An arginine, long and positively charged, stood on a helix near a glutamate and a proline in the site studied here, on a YciI family protein from Nevskia. The rest of the site was mostly helical too, with aromatic rings set among alanines and valines. The binder was a nanobody, numbered sequentially along its chain, as was the target. All structures and binding effects described here were computed, and none was measured.

Target sequence: MKHFLVESTYLVPLATLETVRGAHRVYLQAGIDQGMVLCAGPQASGVGGVILVRGDSQETIEAFFASDPYVREGFARYRYVEFKPVLHAPLLADWTGAA

Starting nanobody: QVQLVESGGGLVQSGDSLRLSCTASGRISSFLAIGWYRQAPGKRRELVADILIGGYIHYADSVKGRFTISRDNTKDTVYLQMNSLKPEDTAVYYCNALTLKNGREYWGKGTQVTVSS

This is the structural model for those sequences.
Amino acid sequence: MKHFLVESTYLVPLATLETVRGAHRVYLQAGIDQGMVLCAGPQASGVGGVILVRGDSQETIEAFFASDPYVREGFARYRYVEFKPVLHAPLLADWTGAA
Amino acid sequence: QVQLVESGGGLVQSGDSLRLSCTASGRISSFLAIGWYRQAPGKRRELVADILIGGYIHYADSVKGRFTISRDNTKDTVYLQMNSLKPEDTAVYYCNALTLKNGREYWGKGTQVTVSS
Repeated sequence: MKHFLVESTYLVPLATLETVRGAHRVYLQAGIDQGMVLCAGPQASGVGGVILVRGDSQETIEAFFASDPYVREGFARYRYVEFKPVLHAPLLADWTGAA
Repeated sequence: QVQLVESGGGLVQSGDSLRLSCTASGRISSFLAIGWYRQAPGKRRELVADILIGGYIHYADSVKGRFTISRDNTKDTVYLQMNSLKPEDTAVYYCNALTLKNGREYWGKGTQVTVSS
């Protein structure tokens, strides 16, 4: 099990992004429901979003985000930072676990 | 393990229609994505169309207005209706699925579509 901070950068105005935001949020909610995505939200600066995610490999995470409506439409670019959650709040023990 | 079996490919003339089918060994209503890619000789594999969990559909610009993707969840089958075919549509068409469990990607063996002028 690998853990990632995923940072998106919006490539279009917010009004254009909003045309698929509902579909994007439905897609991420499926990731949350499956236990892949811990949380997601827009950056305070408004230039993109942040998503905390886990999966078997970076290739798995890339495949997941390749189908995100923001990426499919070319509205956002994503970058991936793998990290090991060596410190975590007790309530996150299961999500940050090795398996 | 998900198996994907394509059918419906063939040789047709420019302007003809063709319908591809992909039957999955799993319940497609629970997939993150299911759809079609294609690869022409000497070219990269490209997305043609897919359907996401929640029902959002995306088409490549080159096929918009000519191709229609649909699914039948009771038969675990996704379809690609290809109208107004052009020689440029000649390719091997692959079914692709991204499953909810572990986010795993699966590919069919492909079906050849050849459009003669």

In the starting model, the target's R72 formed a salt bridge with the binder's D50, made a hydrogen bond with framework Y37, and lay against L47 and H58. The binder's H58 and Y56 hydrogen bonded to the target's E73, while L32, L52, I53, L98 and L100 supplied nonpolar contacts. Each design was built on the best one so far, the incumbent, and compared with it.

Modeling suggested that, upon G103V in CDR3, the binder gained a great deal of affinity. Glycine, with no side chain, had only grazed the target's M36 and T60. Valine settled against both and also reached A63 and F64. The likely reason for the gain was that a compact nonpolar side chain covered a largely hydrophobic patch that glycine had left open. This design became the incumbent.

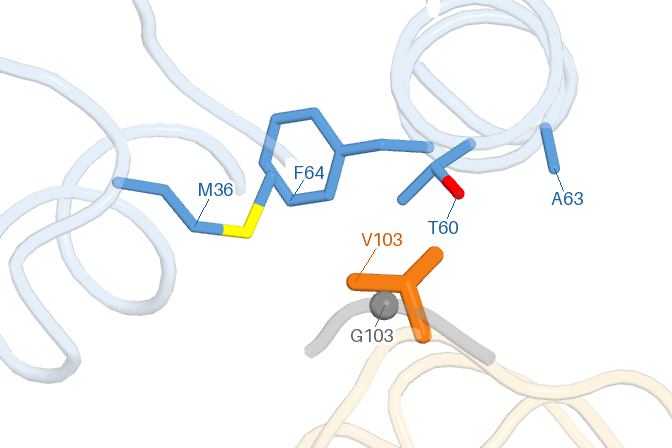
G103V with target residues M36, T60, A63 and F64, showing the old residue in gray, the new one in orange and the target's residues in blue. Throughout, dashed lines are the polar contacts of just the one model drawn; the text goes by what most predictions agree on, which may be fewer bonds.

H58K+L98S left the predicted hold on the target far looser than the incumbent's. In CDR2, lysine made a salt bridge with the target's E73 but gave up histidine's contact with R72. In CDR3, serine found no steady partner where leucine had touched the target's A63. The binder's L100 picked up F64, but its L47 lost R72 and its V103 lost M36. The new charge pair apparently could not make up for the lost packing, though the blame could not be divided between the swaps. Both were dropped.

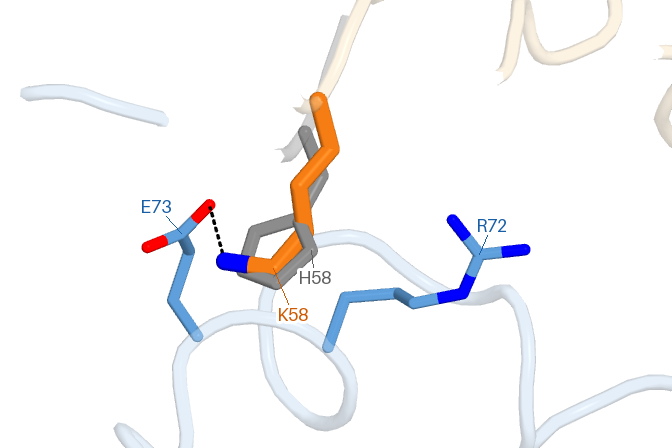
H58K with target residues R72 and E73.

After G54V+Y56N, both in CDR2, the binder was predicted to hold on far more loosely than the incumbent did. Y56 had spread across the target's V20, A23 and P69 while hydrogen bonding to E73, and G54 had just brushed V26. The variant could not be placed reliably, so its contacts were unknown. A small amide may have been a poor substitute for the ring, or valine may have strained a loop that suited glycine. Neither swap was kept.

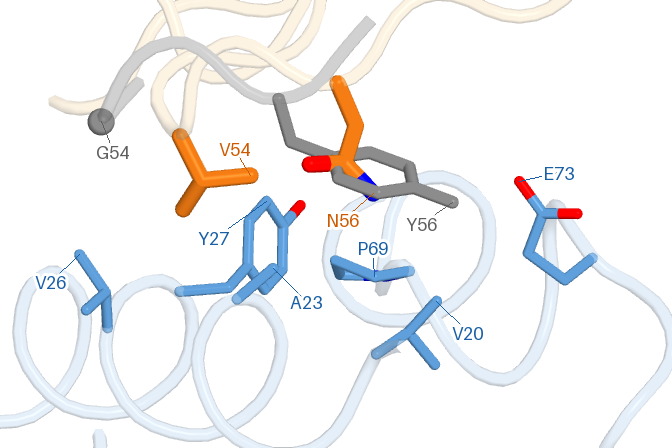
G54V+Y56N with target residues V20, A23, V26, Y27, P69 and E73.

L98Q made predicted binding weaker. The binder's leucine had rested against the target's A63, whereas glutamine hydrogen bonded to the backbone of A63 and to S67. A polar group must shed water to form such bonds, and here they seemed to be worth less than the simple nonpolar contact they replaced. Leucine stayed.

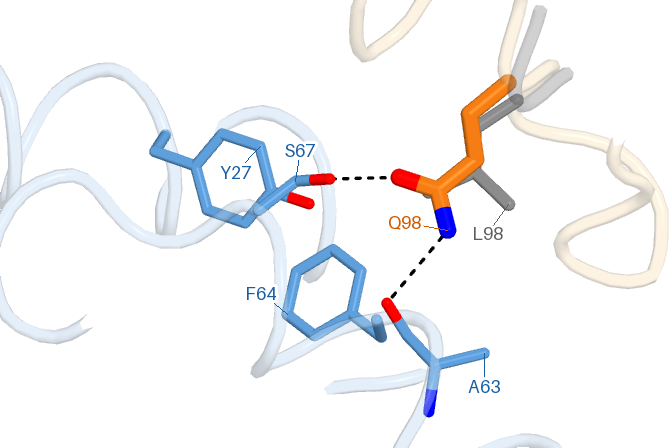
L98Q with target residues Y27, A63, F64 and S67.

The computed consequence of L52I+Y56F, both in CDR2, was strengthened binding. Isoleucine kept leucine's contacts with the target's S67 and P69 and added Y27. Phenylalanine lost the hydroxyl's hydrogen bond to E73 but lay against that residue, still covering V20, A23 and P69. Nearby, the binder's D50 drew against R72, and its H58 gained contact with E73 and a hydrogen bond to the R72 backbone. The pair appeared to seat the loop more snugly, although neither swap could be credited alone. Both were carried into the new incumbent.

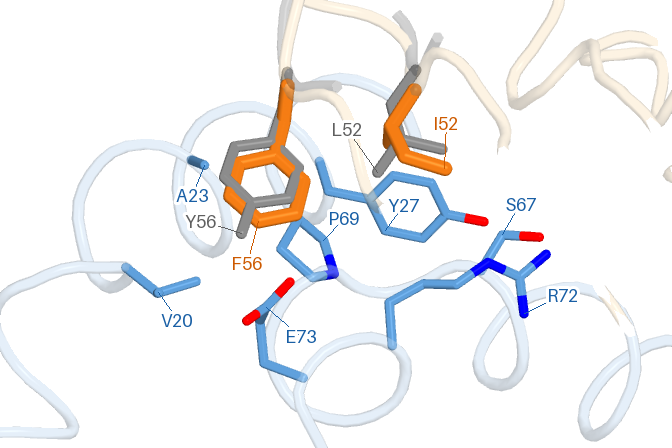
L52I+Y56F with target residues V20, A23, Y27, S67, P69, R72 and E73.

Modeling suggested that, upon H58Y, the binder retained about the same affinity. Histidine had touched the target's R72 and E73 and hydrogen bonded to both, in the case of R72 through its backbone. Tyrosine kept only the packing against R72, and the binder's D50 lost its own packing there. The contacts did not explain why this cost so little, though a broader ring against arginine may have compensated. With no clear gain, the incumbent kept histidine.

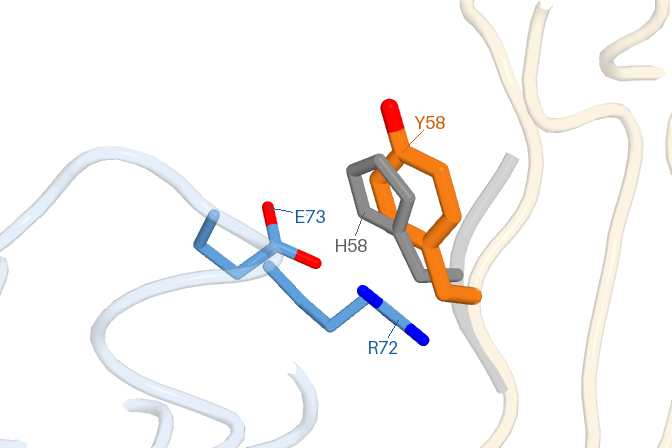
H58Y with target residues R72 and E73.

I53G in CDR2 left the modeled hold on the target much looser. The binder's isoleucine had leaned on the target's Y27 and A30, and without it no dependable arrangement of the complex emerged. Glycine removed the whole side chain and would also have made the loop more flexible, and either effect could have contributed. Isoleucine was retained.

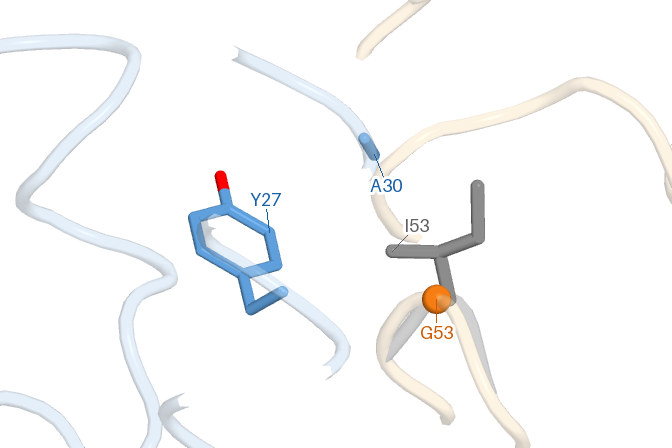
I53G with target residues Y27 and A30.

After H58N, the binder was expected to hold on more loosely than the incumbent did. Asparagine can mimic some of histidine's hydrogen bonding, but here it only skimmed the target's R72 and E73. The binder's L47 and D50 also stopped packing against R72. Set beside the tolerated tyrosine, this suggested that the position needed the reach and flat face of a ring. The swap was discarded.

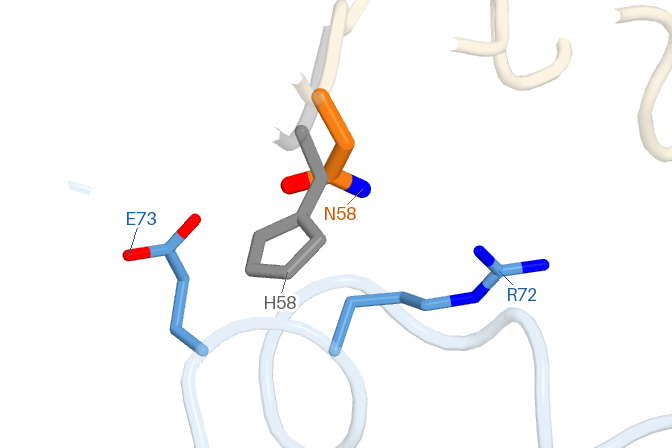
H58N with target residues R72 and E73.

D50W+F56Q made predicted binding far weaker. The binder's D50 had formed the salt bridge with the target's R72, and F56 had covered V20, A23, P69 and E73. No trustworthy pose was found for the variant. Tryptophan replaced a small acid with a bulky neutral ring, while glutamine offered a polar group to a mostly nonpolar surface. Either could have been responsible, and the incumbent stood.

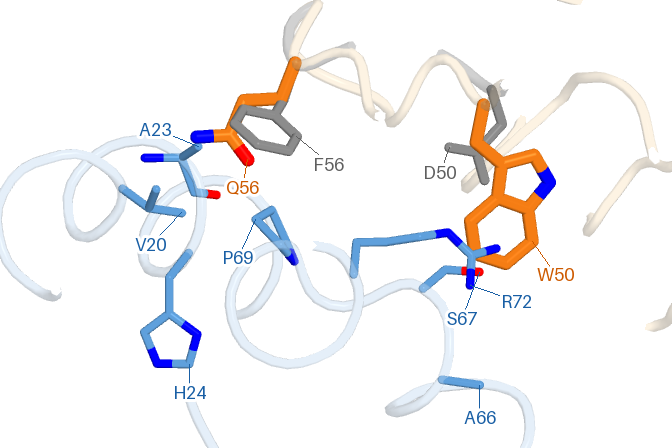
D50W+F56Q, laid onto the earlier design's pose, with target residues V20, A23, H24, A66, S67, P69 and R72.

The predicted consequence of V103Y was weakened binding. Tyrosine still met the target's M36, T60 and F64 but lacked valine's contact with A63. Since valine had also outperformed glycine, this patch seemed to call for a side chain of modest size, and a long ring with a polar tip probably fitted less neatly. Valine stayed.

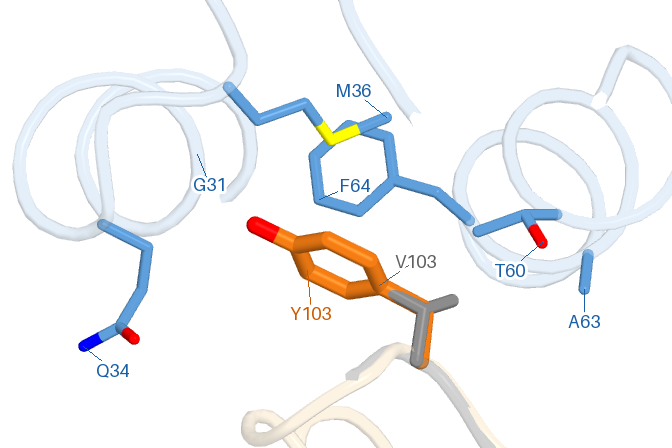
V103Y with target residues G31, Q34, M36, T60, A63 and F64.

Modeling suggested that, upon D50E, the binder gained affinity. Aspartate had lain against the target's R72 and formed a salt bridge with it. Glutamate gave up that packing, preserved the bridge and added a hydrogen bond to the target's S67. One extra methylene apparently let the carboxylate serve both partners. Unlike L98Q, this swap reached S67 with a group that was already polar. It was carried forward, and the design became the incumbent.

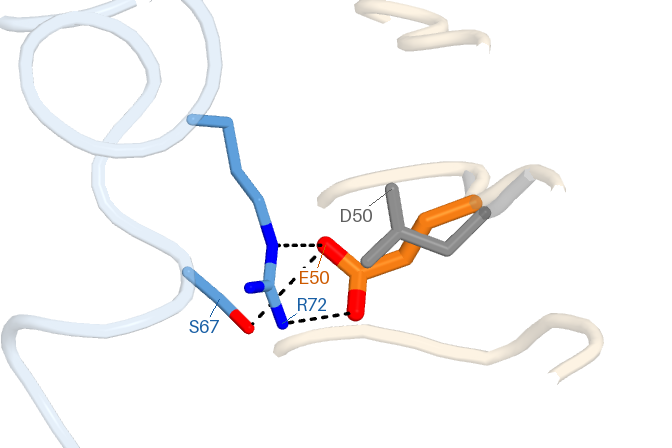
D50E with target residues S67 and R72.

G54Y left the computed hold on the target looser than the incumbent's. Tyrosine rested on the target's V26, which glycine had hardly reached, so the contacts did not account for the loss. Glycine can adopt backbone angles that are costly for other residues, and this part of CDR2 may have needed that freedom. The same cost could have contributed to the earlier result with G54V+Y56N. Glycine was kept.

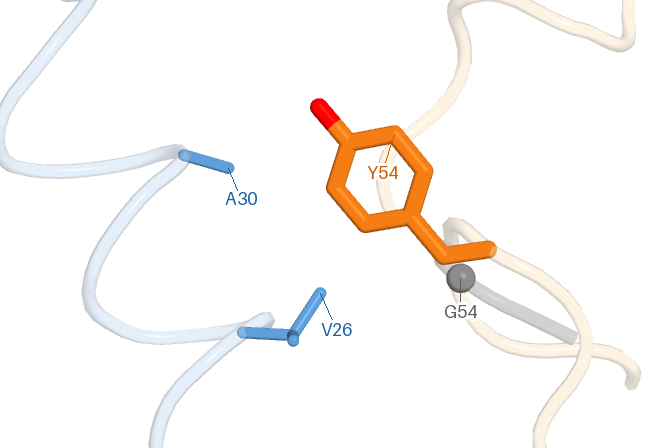
G54Y with target residues V26 and A30.

After H58S, the binder was predicted to hold on more loosely than the incumbent did. Serine still touched the target's R72 and hydrogen bonded to E73, but it lost the bond to the R72 backbone and the packing against E73. The binder's V103 also slipped off A63. Serine had kept a hydrogen bond and fallen behind, whereas tyrosine had kept none and held level, which again pointed to the ring as the useful feature. Histidine remained.

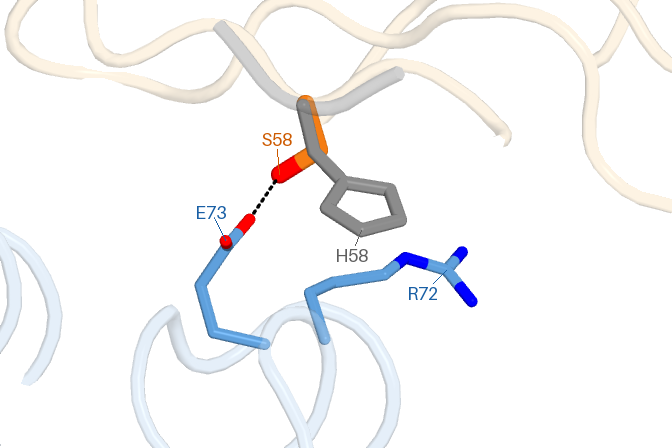
H58S with target residues R72 and E73.

G54L+L98P made predicted binding much weaker. In the incumbent, the binder's G54 had sat lightly by the target's V26 and its L98 against A63, but the variant's placement was too uncertain to read new contacts. Both positions had already fared worse with other single swaps. Leucine may have strained CDR2, and proline, rigid and without a backbone amide hydrogen, may have distorted CDR3. Their effects could not be separated, and both were set aside.

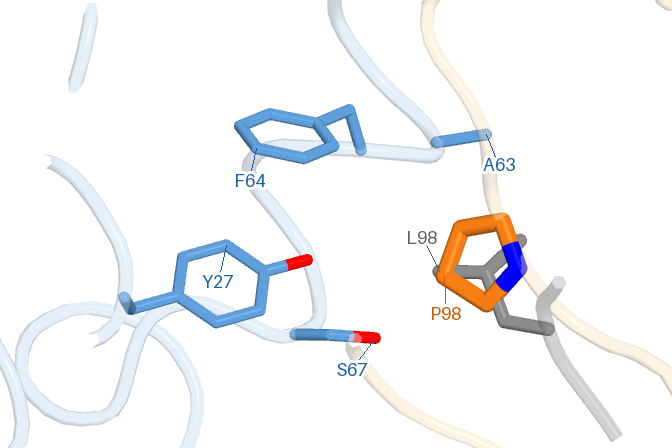
L98P with target residues Y27, A63, F64 and S67.

The modeled consequence of F56I was greatly weakened binding. Phenylalanine had spanned the target's V20, A23, P69 and E73, while isoleucine reached only A23. The binder's E50 gained packing against R72, but its H58 lost packing against E73 and its V103 lost A63. Hydrophobicity alone seemed insufficient here, probably because only a long, flat side chain could bridge the two helices. Phenylalanine stayed.

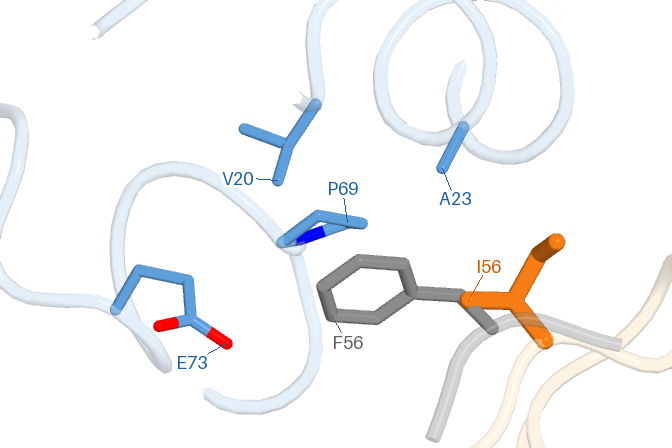
F56I with target residues V20, A23, P69 and E73.

Modeling suggested that, upon I52L+I57L, the binder lost affinity. In this incumbent, I52 had touched the target's Y27 and P69, and the restored leucine exchanged Y27 for S67. The binder's E50 lost its hydrogen bond to S67 while gaining packing against R72, and its V103 lost A63. Neither residue at binder position 57 made steady contact with the target. The changes pointed toward position 52, but an indirect effect of I57L on the loop could not be excluded. Both isoleucines were retained.

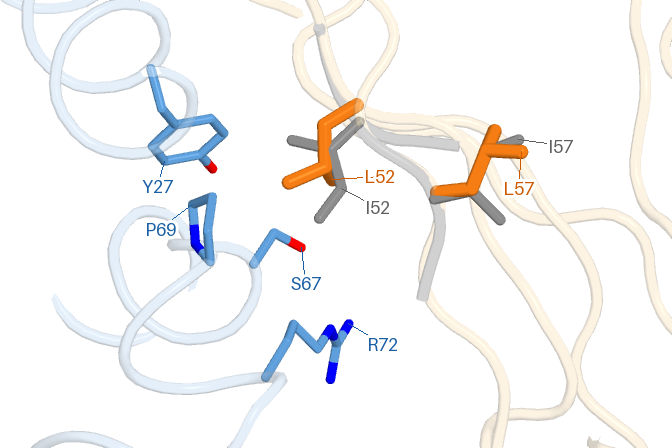
I52L+I57L with target residues Y27, S67, P69 and R72.

F56V left the predicted hold on the target far looser. Like isoleucine, valine touched only the target's A23, leaving V20, P69 and E73 without the ring's cover. Once more the binder's E50 moved against R72 and its V103 lost A63. Two branched aliphatic side chains had now given the same pattern, supporting the inference that this position needed an aromatic residue's span. The incumbent was unchanged.

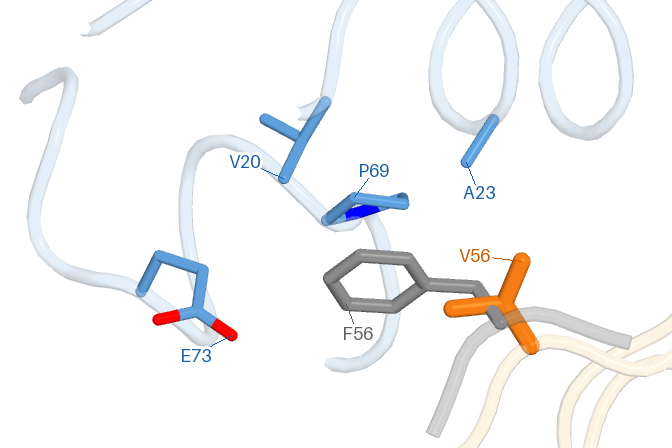
F56V with target residues V20, A23, P69 and E73.

After L32Q in CDR1, the binder was expected to hold on much more loosely than the incumbent did. Glutamine kept leucine's contacts with the target's Y27 and F64 and added a hydrogen bond to the Y27 backbone, but the binder's V103 lost both A63 and F64. Burying an amide beside two aromatic rings probably cost more than the bond returned, and it seemed to disturb the neighboring CDR3 contacts as well. Leucine was kept.

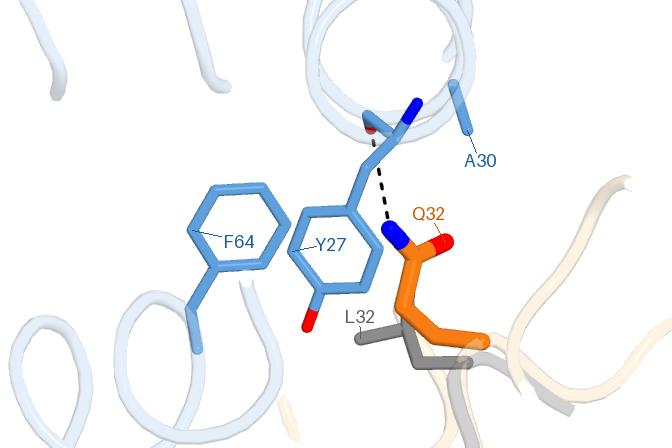
L32Q with target residues Y27, A30 and F64.

The best design overall carried D50E+L52I+Y56F+G103V. It was predicted to bind far more strongly than the starting nanobody, and its interface was modeled with confidence.

Final nanobody: QVQLVESGGGLVQSGDSLRLSCTASGRISSFLAIGWYRQAPGKRRELVAEIIIGGFIHYADSVKGRFTISRDNTKDTVYLQMNSLKPEDTAVYYCNALTLKNVREYWGKGTQVTVSS

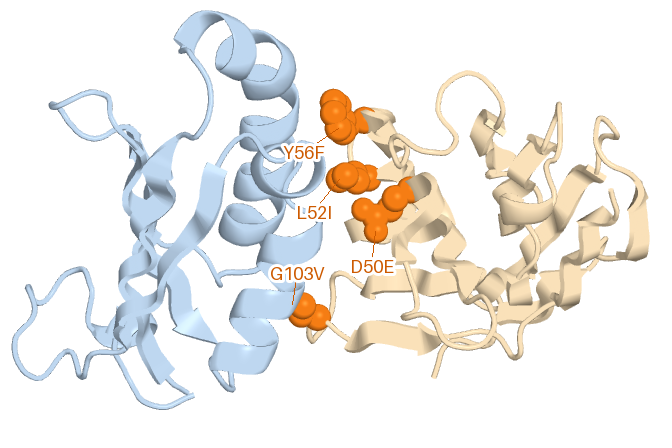
The whole final complex, with the target in pale blue, the binder in pale orange and the side chains that differ from the start as orange spheres.

Taken together, the predictions favored a binder that surrounded the target's R72 and covered the nonpolar surface nearby. Around that arginine, they favored an acid at binder position 50, preferably glutamate, which also reached S67, and a ring at 58, either histidine or tyrosine. Framework Y37 and L47 completed this group but were never varied. Binder position 56 did best with an aromatic ring across the target's V20, A23 and P69, and position 103 with compact valine against M36, T60, A63 and F64. The binder's L32, I53 and L98, and less certainly I52, were favored as aliphatic cover for the target's Y27, A30, A63, F64 and P69, with the untested L100 alongside at A30 and Q34.

The predictions argued against shrinking binder positions 53, 56 or 58, putting a large ring at 103, or replacing the glycine at 54. They also argued against trading the leucines at 32 and 98 for polar side chains, even when the trade brought new hydrogen bonds.